The target was a GLPGLI family protein from Flavobacterium.

Target sequence: MKINLLVFFILFFSIEAKSQSLVGTYTRQQLKTKDGRLLEKAKTPEVFSYTYSKNKSIQRLTTIQKTTTDNTVIENTGGKIFASRTIRRSSEVINYKDFDSKTYKVLMTNDGIDSNVKTKLPTYTWELLPETKIINGFSCKKATTKNTAFIAKQDITAWYTEEIPIKDGPMFYSGLPGFIIQLEIDDNSILVFQELAFKNENTEIEIPNNSAKELSFEEYQASLK

Starting minibinder sequence: MMKLEEEPLPDGKILYILVYKQPGLVERIELPGATKAQALEMRERFSAERAEANEEARRNNHP

Predicted starting complex, target first:
């Protein structure tokens, strides 16, 4: 009777753990320009929502609506023409991972131009290091790798926690024995999970889509030529 | 191609405005003091610049 009660409690606990989802946010802080110079002023960090459920995750940049106004003078044979230009734009980024099919999908919108890229989930050979650090209340371990996905050449440092037994992370990164709390891309940018919470229910994560034709990364590269 | 719009002003003059709209992008260019001929010339110029900017955005729109 007592042994059966203990086994029942363990099974019940295990079932609830498998039915959980993870939700949160992470920030991406840009530290340098594209050409590697230090930014003169700190930019506002990008904020991404994050959801993991049923061996899938989706990450969404909050749509940023930006308005700029610019005044110019144009000289021609008829004299000066004054132009006041106002541009209102928004951008979107959606990262989707399916760990069952090992699929990664990224949707981007810049200046009304959509892209829709689906490819194999990038895999990494992580070097696990002894350094530890507490980040936002999580006990983290250090790991490093090189990113060559999407024709990049970058040094990556990750801080991952075994307290969250989900092998995921920001953007297209994953594959550590825990959850990536902080990711450093060269010395150019840093991504940090700010909030994370387990939910006692699963969330349906649908494959995202937009108006662009879905292309592999190779097909996307070819479409640019 | 940008659209040409006209806004009548209280003094009887016309403000010419060039507008480009698509999902996620609205561009509006006011041309105070321009004649209609000048506004049409600017429509050609700014429409070409928008097409170039759109092509550049397409080329940079990847992970």
């Amino acid at each position: 009777m007592k042994i059966n009660l203990l086994v029942f409690f363990i099974l019940f606990f295990s079932i609830e753990a498998k039915s959980q989802s993870l939700v949160g946010t992470y920030t991406r802080q840009q530290l340098k320009t594209k050409d590697g110079r230090l930014l003169e002023k700190a930019k506002t960090p990008e904020v991404f929502s994050y959801t993991y459920s049923k061996n899938k995750s989706i990450q969404r940049l909050t749509t940023i609506q930006k308005t700029t106004t610019d005044n110019t003078v144009i000289e021609n044979t008829g004299g000066k023409i004054f132009a006041s230009r106002t541009i209102r734009r928004s951008s979107e980024v959606i990262n989707y991972k399916d760990f069952d099919s090992k699929t990664y999908k990224v949707l981007m919108t810049n200046d009304g131009i959509d892209s829709n890229v689906k490819t194999k989930l990038p895999t990494y050979t992580w070097e696990l290091l002894p350094e530890t650090k507490i980040i936002n209340g999580f006990s983290c371990k250090k790991a490093t790798t090189k990113n060559t996905a999407f024709i990049a050449k970058q040094d990556i440092t990750a801080w991952y926690t075994e307290e969250i037994p989900i092998k995921d992370g920001p953007m297209f990164y994953s594959g550590l024995p825990g959850f990536i709390i902080q990711l450093e891309i060269d010395d150019n940018s840093i991504l940090v999970f700010q909030e994370l919470a387990f939910k006692n229910e699963n969330t349906e994560i649908e494959i995202p889509n937009n108006s662009a034709k879905e292309l592999s990364f190779e097909e996307y590269q070819a479409s640019l030529k | 191609m940008m659209k040409l719009e006209e806004e009548p002003l209280p003094d009887g003059k016309i403000l010419y405005i060039l507008v480009y709209k698509q999902p996620g992008l609205v561009e509006r260019i006011e041309l105070p003091g321009a004649t209609k001929a000048q506004a049409l010339e600017m429509r050609e110029r700014f429409s070409a610049e928008r097409a170039e900017a759109n092509e550049e955005a397409r080329r940079n729109n990847h992970p």

All structures and binding outcomes described here were computed, not measured.

## Variant 1

In Val26Tyr + His62Arg, the original valine paired its backbone with target Arg88, and the histidine rested against target Tyr220. Computed binding was essentially unchanged, and the starting design was kept. Tyr26 preserved the pairing and added side-chain contact with Arg88, while Arg62 only grazed the target.

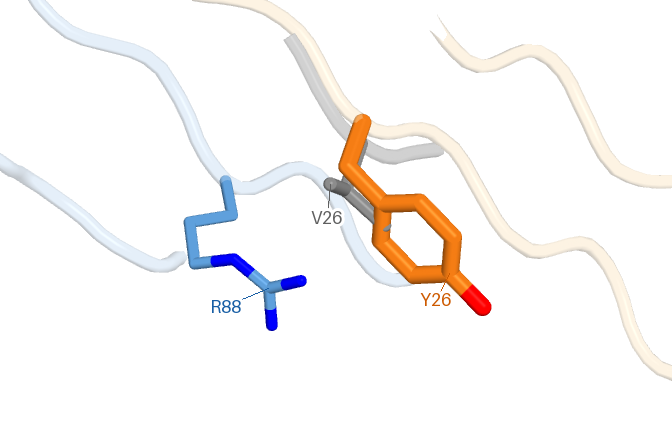
Val26Tyr beside target Arg88, with the old side chain gray, the new one orange and target residues blue. Only one of the repeated predictions is pictured each time, with dashes for its possible hydrogen bonds; the text follows the consensus of the predictions, so the two can differ.

## Variant 2

Arg58Leu + Pro63Phe replaced a helical arginine touching target Ile113, Tyr220 and Ser223, and a terminal proline against target Val106, Phe150 and Phe172. Computed binding went up, making this the best design so far. In a shifted pose, Leu58 met target Ile151, Phe217, Gln221 and Leu224, while Phe63 settled among Val106, Met108, Val117, Phe150, Phe217 and Tyr220. Better coverage of this largely hydrophobic surface probably helped, although neither mutation was tested alone.

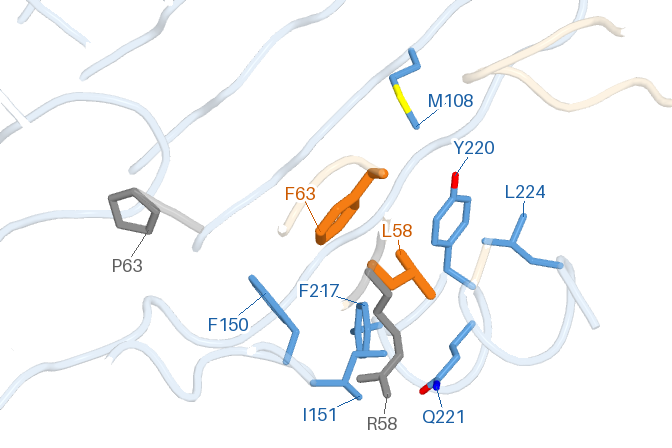
Arg58Leu + Pro63Phe near target Phe150, Ile151, Phe217 and Tyr220, with the old binder superposed on the new pose.

## Variant 3

Glu27Ile + Arg59Asn altered a glutamate salt-bridged to target Arg85 and an arginine lying against target Ile151. The variant underperformed in silico and was dropped. Ile27 touched target Arg85 and Ile87, and Asn59 met target Leu224 as the pose moved. Losing the charge pair may have contributed.

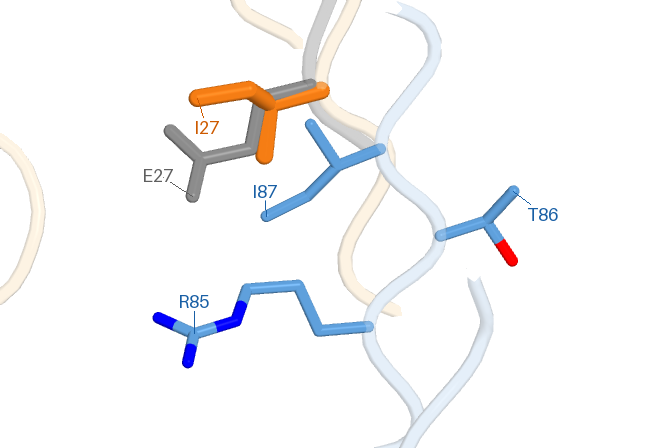
Glu27Ile near target Arg85, Thr86 and Ile87, with the old binder superposed on the new pose.

## Variant 4

Pro23Asn + Arg59Asp changed the same arginine and a loop proline that touched target Ile113, Asp114 and Ser115 and hydrogen-bonded through its backbone to Ser90. Computed binding went down sharply. The binder shifted, leaving both new residues with only glancing contacts. These short polar side chains were probably poor partners for the target's isoleucines.

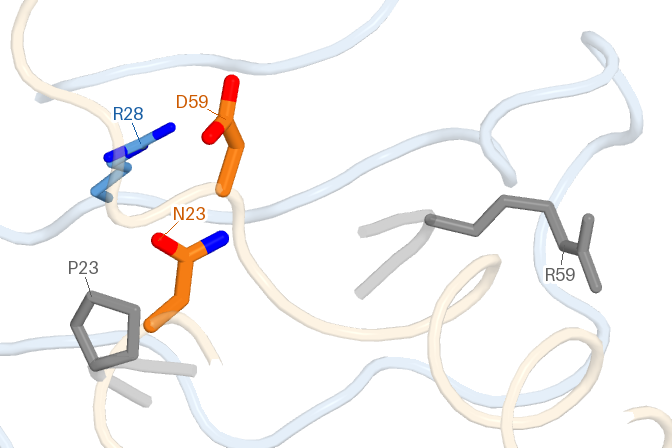
Pro23Asn + Arg59Asp with target Arg28, the old binder superposed on the new pose.

## Variant 5

Before Glu30Asp + Arg59Tyr, the glutamate paired its backbone with target Ser84 and the arginine touched target Ile151. The mutations were predicted to destabilize the complex greatly. Both contacts survived, so they did not explain the loss, although the pose shifted and binder Lys21 and Gln22 left target Ile113 and Leu224.

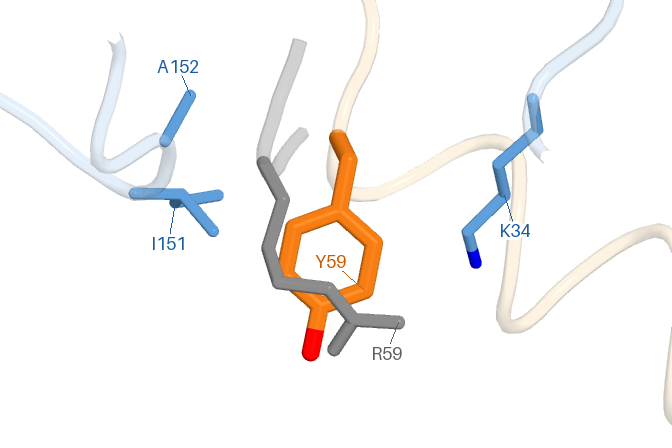
Arg59Tyr near target Lys34, Ile151 and Ala152.

## Variant 6

Val26Arg + Glu27Pro changed strand neighbors that made backbone hydrogen bonding to target Arg88 and the salt bridge to Arg85, respectively. The variant was far inferior by the score. Arg26 had no lasting contact in the altered pose, and Pro27 touched only target Ile87. Proline probably distorted the strand, and the target's arginines may have repelled Arg26.

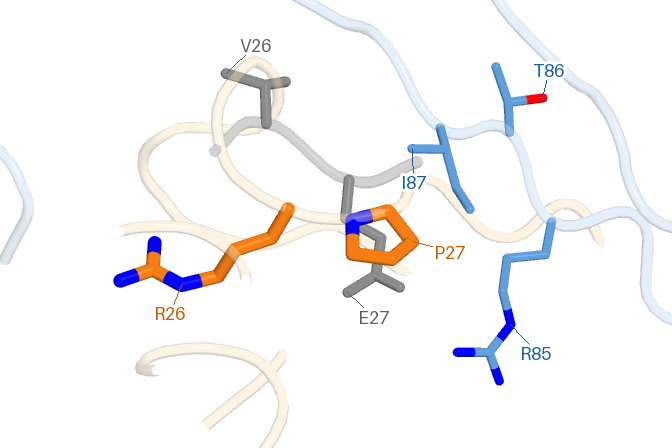
Val26Arg + Glu27Pro near target Arg85, Thr86 and Ile87, with the old binder superposed on the new pose.

## Variant 7

Asn61Gly + His62Arg lay in the terminal loop, where the asparagine contacted target Asn147 and Phe172 and the histidine hydrogen-bonded to target Arg28. This variant outperformed its parent in silico and became the best design so far. Gly61 made little contact, while Arg62 formed a salt bridge with target Glu46, despite lying near target Arg28 and Arg89. Since variant 1 also carried His62Arg without a gain, any benefit may have required the newer pose or glycine's flexibility.

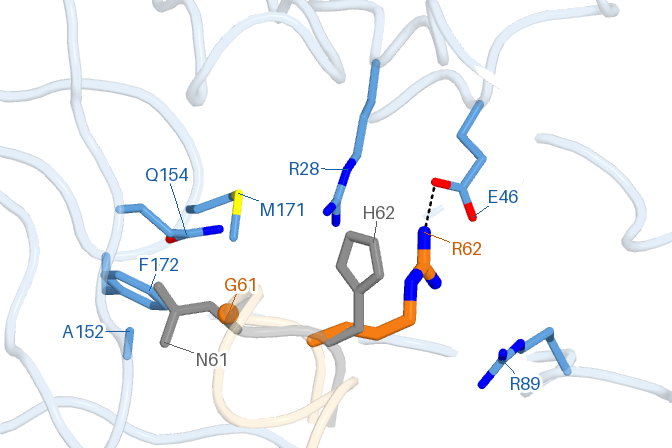
Asn61Gly + His62Arg near target Arg28, Glu46, Arg89 and Phe172.

## Variant 8

Glu55Val + Leu58Ser replaced helix residues that both contacted target Ile151 and Gln221, the leucine also reaching Phe217 and Leu224. Computed binding went down steeply. Val55 found no stable partner and Ser58 merely brushed the surface. Serine was probably too small and polar to stand in for leucine.

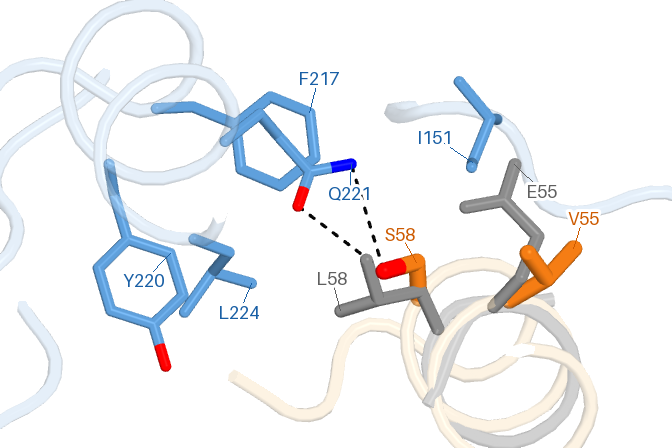
Glu55Val + Leu58Ser near target Ile151, Phe217, Gln221 and Leu224.

## Variant 9

In Arg28Pro + Glu41Asp, the binder's arginine had paired its backbone with target Thr86, while the glutamate scarcely reached target Asn76. The variant underperformed badly in silico. Pro28 lost the pairing, the pose moved, and Asp41 remained peripheral. Proline lacks an amide hydrogen, which likely made it unsuitable for this paired strand.

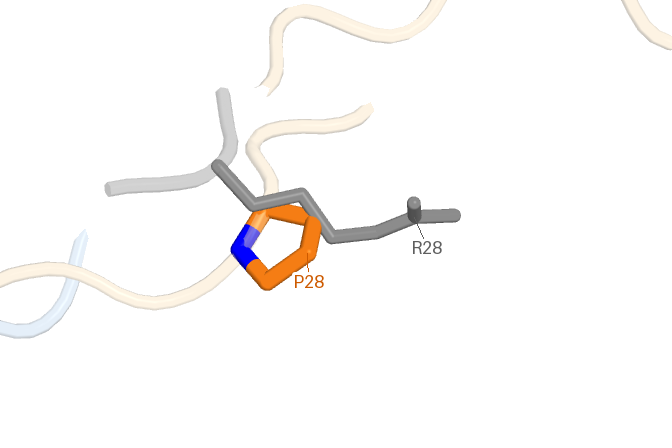
Arg28Pro, with the old binder superposed on the new pose and no target residue close enough to draw.

## Variant 10

Met42Phe + Glu55Tyr replaced a methionine against target Ile81 and the glutamate contacting target Ile151 and Gln221. Computed binding held level, and neither mutation was kept. Phe42 additionally reached target Ile74, Glu75 and Asn76, while Tyr55 stayed on Ile151 but lost the Gln221 hydrogen bond. The effects may have cancelled or simply been small.

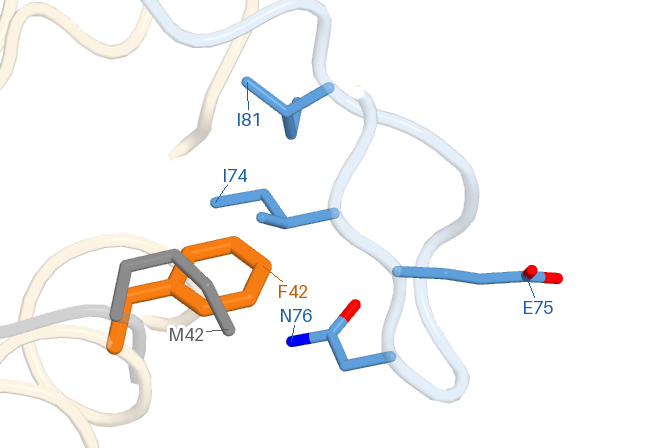
Met42Phe near target Ile74, Glu75, Asn76 and Ile81.

## Variant 11

Leu25Phe + Gln38Asn involved residues touching target Ile87 and Ile81, respectively. The variant was comparable by the score and was not adopted. Both contacts persisted and Phe25 also reached target Arg89, suggesting some tolerance of side-chain size.

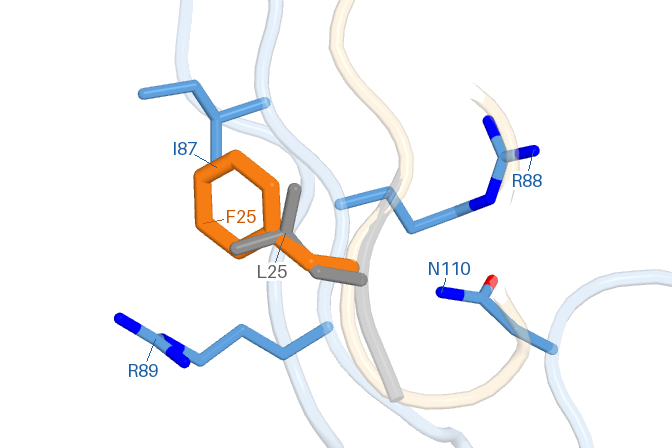
Leu25Phe near target Ile87, Arg88, Arg89 and Asn110.

## Variant 12

Glu27Tyr + Arg28Glu changed the salt-bridge partner of target Arg85 and the backbone partner of target Thr86. The pair was predicted to destabilize the complex. Glu28 maintained the backbone pairing, and Tyr27 lay against target Arg85 and Ile87 without a charge pair. As with isoleucine, packing at position 27 apparently could not replace the acid.

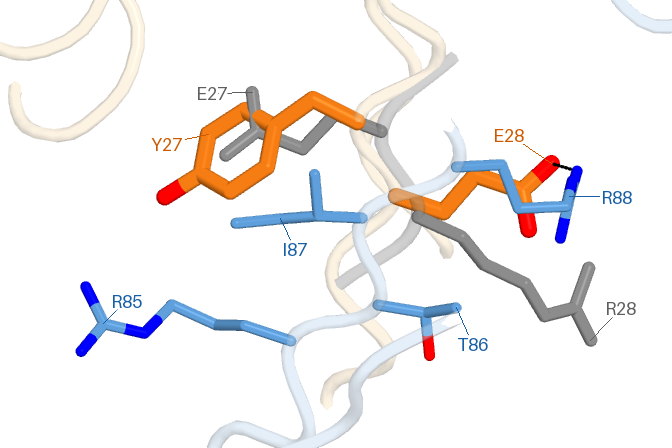
Glu27Tyr + Arg28Glu near target Arg85, Thr86, Ile87 and Arg88.

## Variant 13

Glu30Ile + Glu55Gln replaced one glutamate paired with the backbone of target Ser84 and another contacting target Ile151 and Gln221. Computed binding hardly moved, and the best design so far stood. All these contacts remained, so neither negative charge appeared necessary.

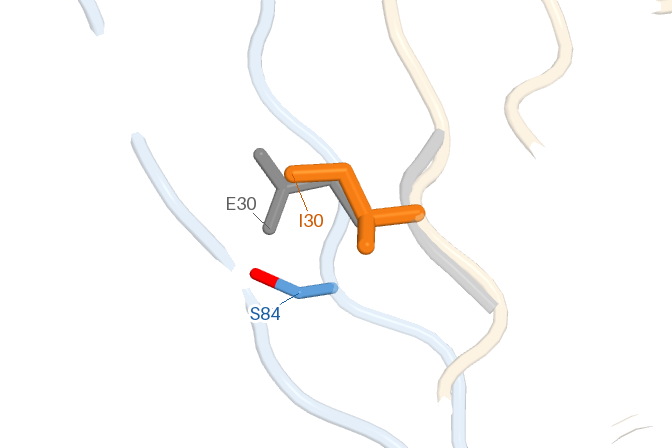
Glu30Ile beside target Ser84.

## Variant 14

Tyr20Val + Leu58Arg exchanged a tyrosine hydrogen-bonded to the backbone of target Leu224 and the leucine among target Ile151, Phe217, Gln221 and Leu224. By the score, the result was greatly inferior. Val20 made no persistent contact, and Arg58 engaged only Gln221. A charged side chain probably suited the hydrophobic site poorly, though losing the tyrosine may also have mattered.

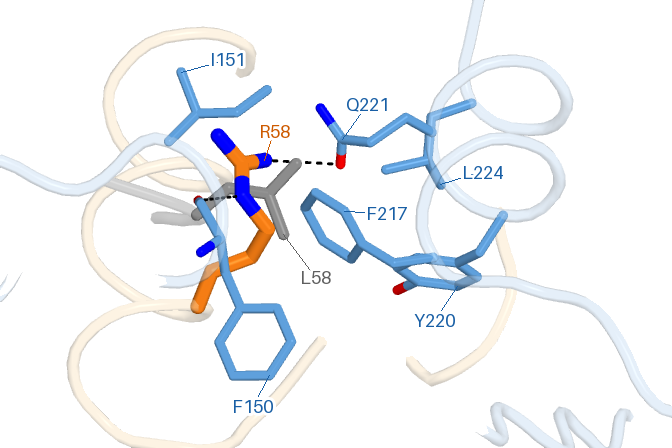
Leu58Arg near target Ile151, Phe217, Gln221 and Leu224.

## Variant 15

Before Phe46Ile + Asn60His, the phenylalanine covered target Ile74, Ala83 and Arg85, and the asparagine's backbone hydrogen-bonded to target Gln154. The variant performed about equally in silico and was set aside. Ile46 disengaged, while His60 met target Ile185 and Asn188. Either the phenyl ring contributed little or the new contacts compensated.

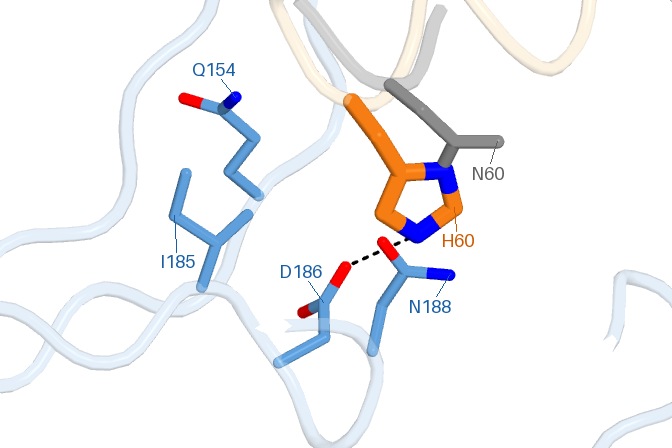
Asn60His near target Gln154, Ile185, Asp186 and Asn188.

## Variant 16

Arg28Leu + Leu58Phe altered the backbone partner of target Thr86 and the leucine spanning target Ile151, Phe217, Gln221 and Leu224. Computed binding went far down. Leu28 kept the pairing, but Phe58 lay against target Phe150, Phe217 and Tyr220, and binder Arg59 lost target Ile151. The ring may have been too bulky for leucine's position, implying that shape mattered alongside hydrophobicity.

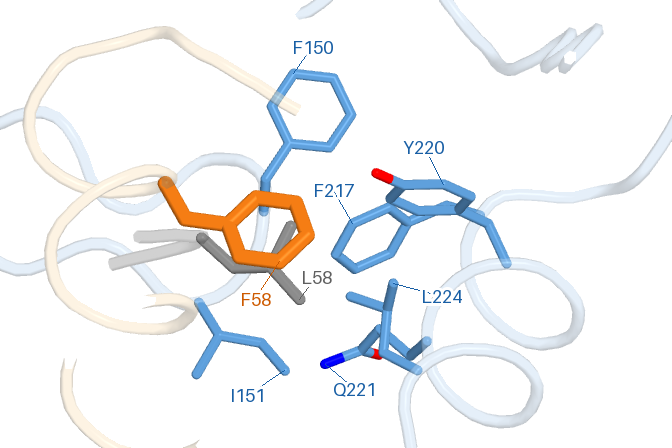
Leu58Phe near target Phe150, Ile151, Phe217 and Tyr220.

## Variant 17

Gln38Glu + Phe46Met replaced the glutamine on target Ile81 and the phenylalanine over target Ile74, Ala83 and Arg85. Predicted stability was much the same, and the variant was not kept. Glu38 still touched Ile81, whereas Met46 only skimmed the target, again suggesting that the ring was dispensable.

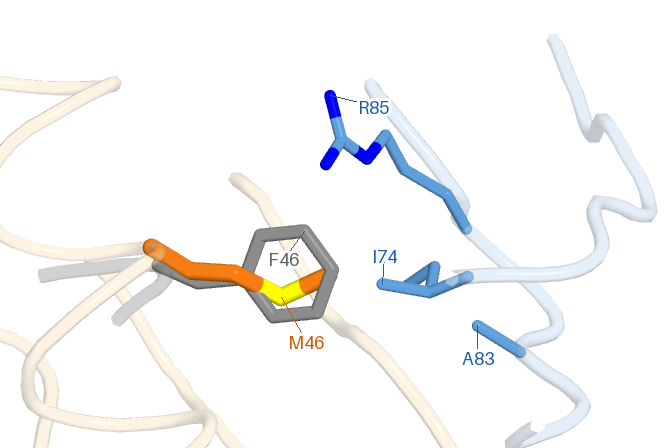
Phe46Met near target Ile74, Ala83 and Arg85.

## The resulting design

The best design overall was variant 7, carrying Arg58Leu + Asn61Gly + His62Arg + Pro63Phe. It was far superior to the starting design by the score, and its interface was predicted with confidence.

Final sequence: MMKLEEEPLPDGKILYILVYKQPGLVERIELPGATKAQALEMRERFSAERAEANEEALRNGRF

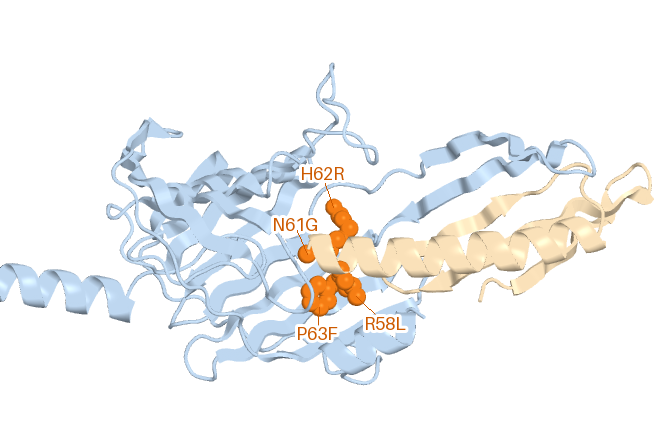
The final complex, with the target pale blue, the binder pale orange and side chains differing from the start as orange spheres.

The predictions favored a binder that joined strand pairing to hydrophobic anchoring, although paired mutations left individual contributions uncertain. Binder positions 26, 28 and 30 paired their backbones with target Arg88, Thr86 and Ser84, and glutamate was preferred at 27, opposite target Arg85. Near the binder's C-terminus, the favored combination was leucine at 58 and phenylalanine at 63 on the nonpolar surface around target Phe217, with glycine at 61 and arginine at 62 reaching target Glu46.

The predictions argued against proline in the paired strand, loss of the acid at 27, and small polar, charged or aromatic replacements for Leu58. They also favored keeping binder Tyr20, Pro23 and Arg59, since every variant altering them underperformed. Binder positions 25, 38, 42, 46 and 60 tolerated the substitutions tried, as did 55 when its side chain still reached target Ile151.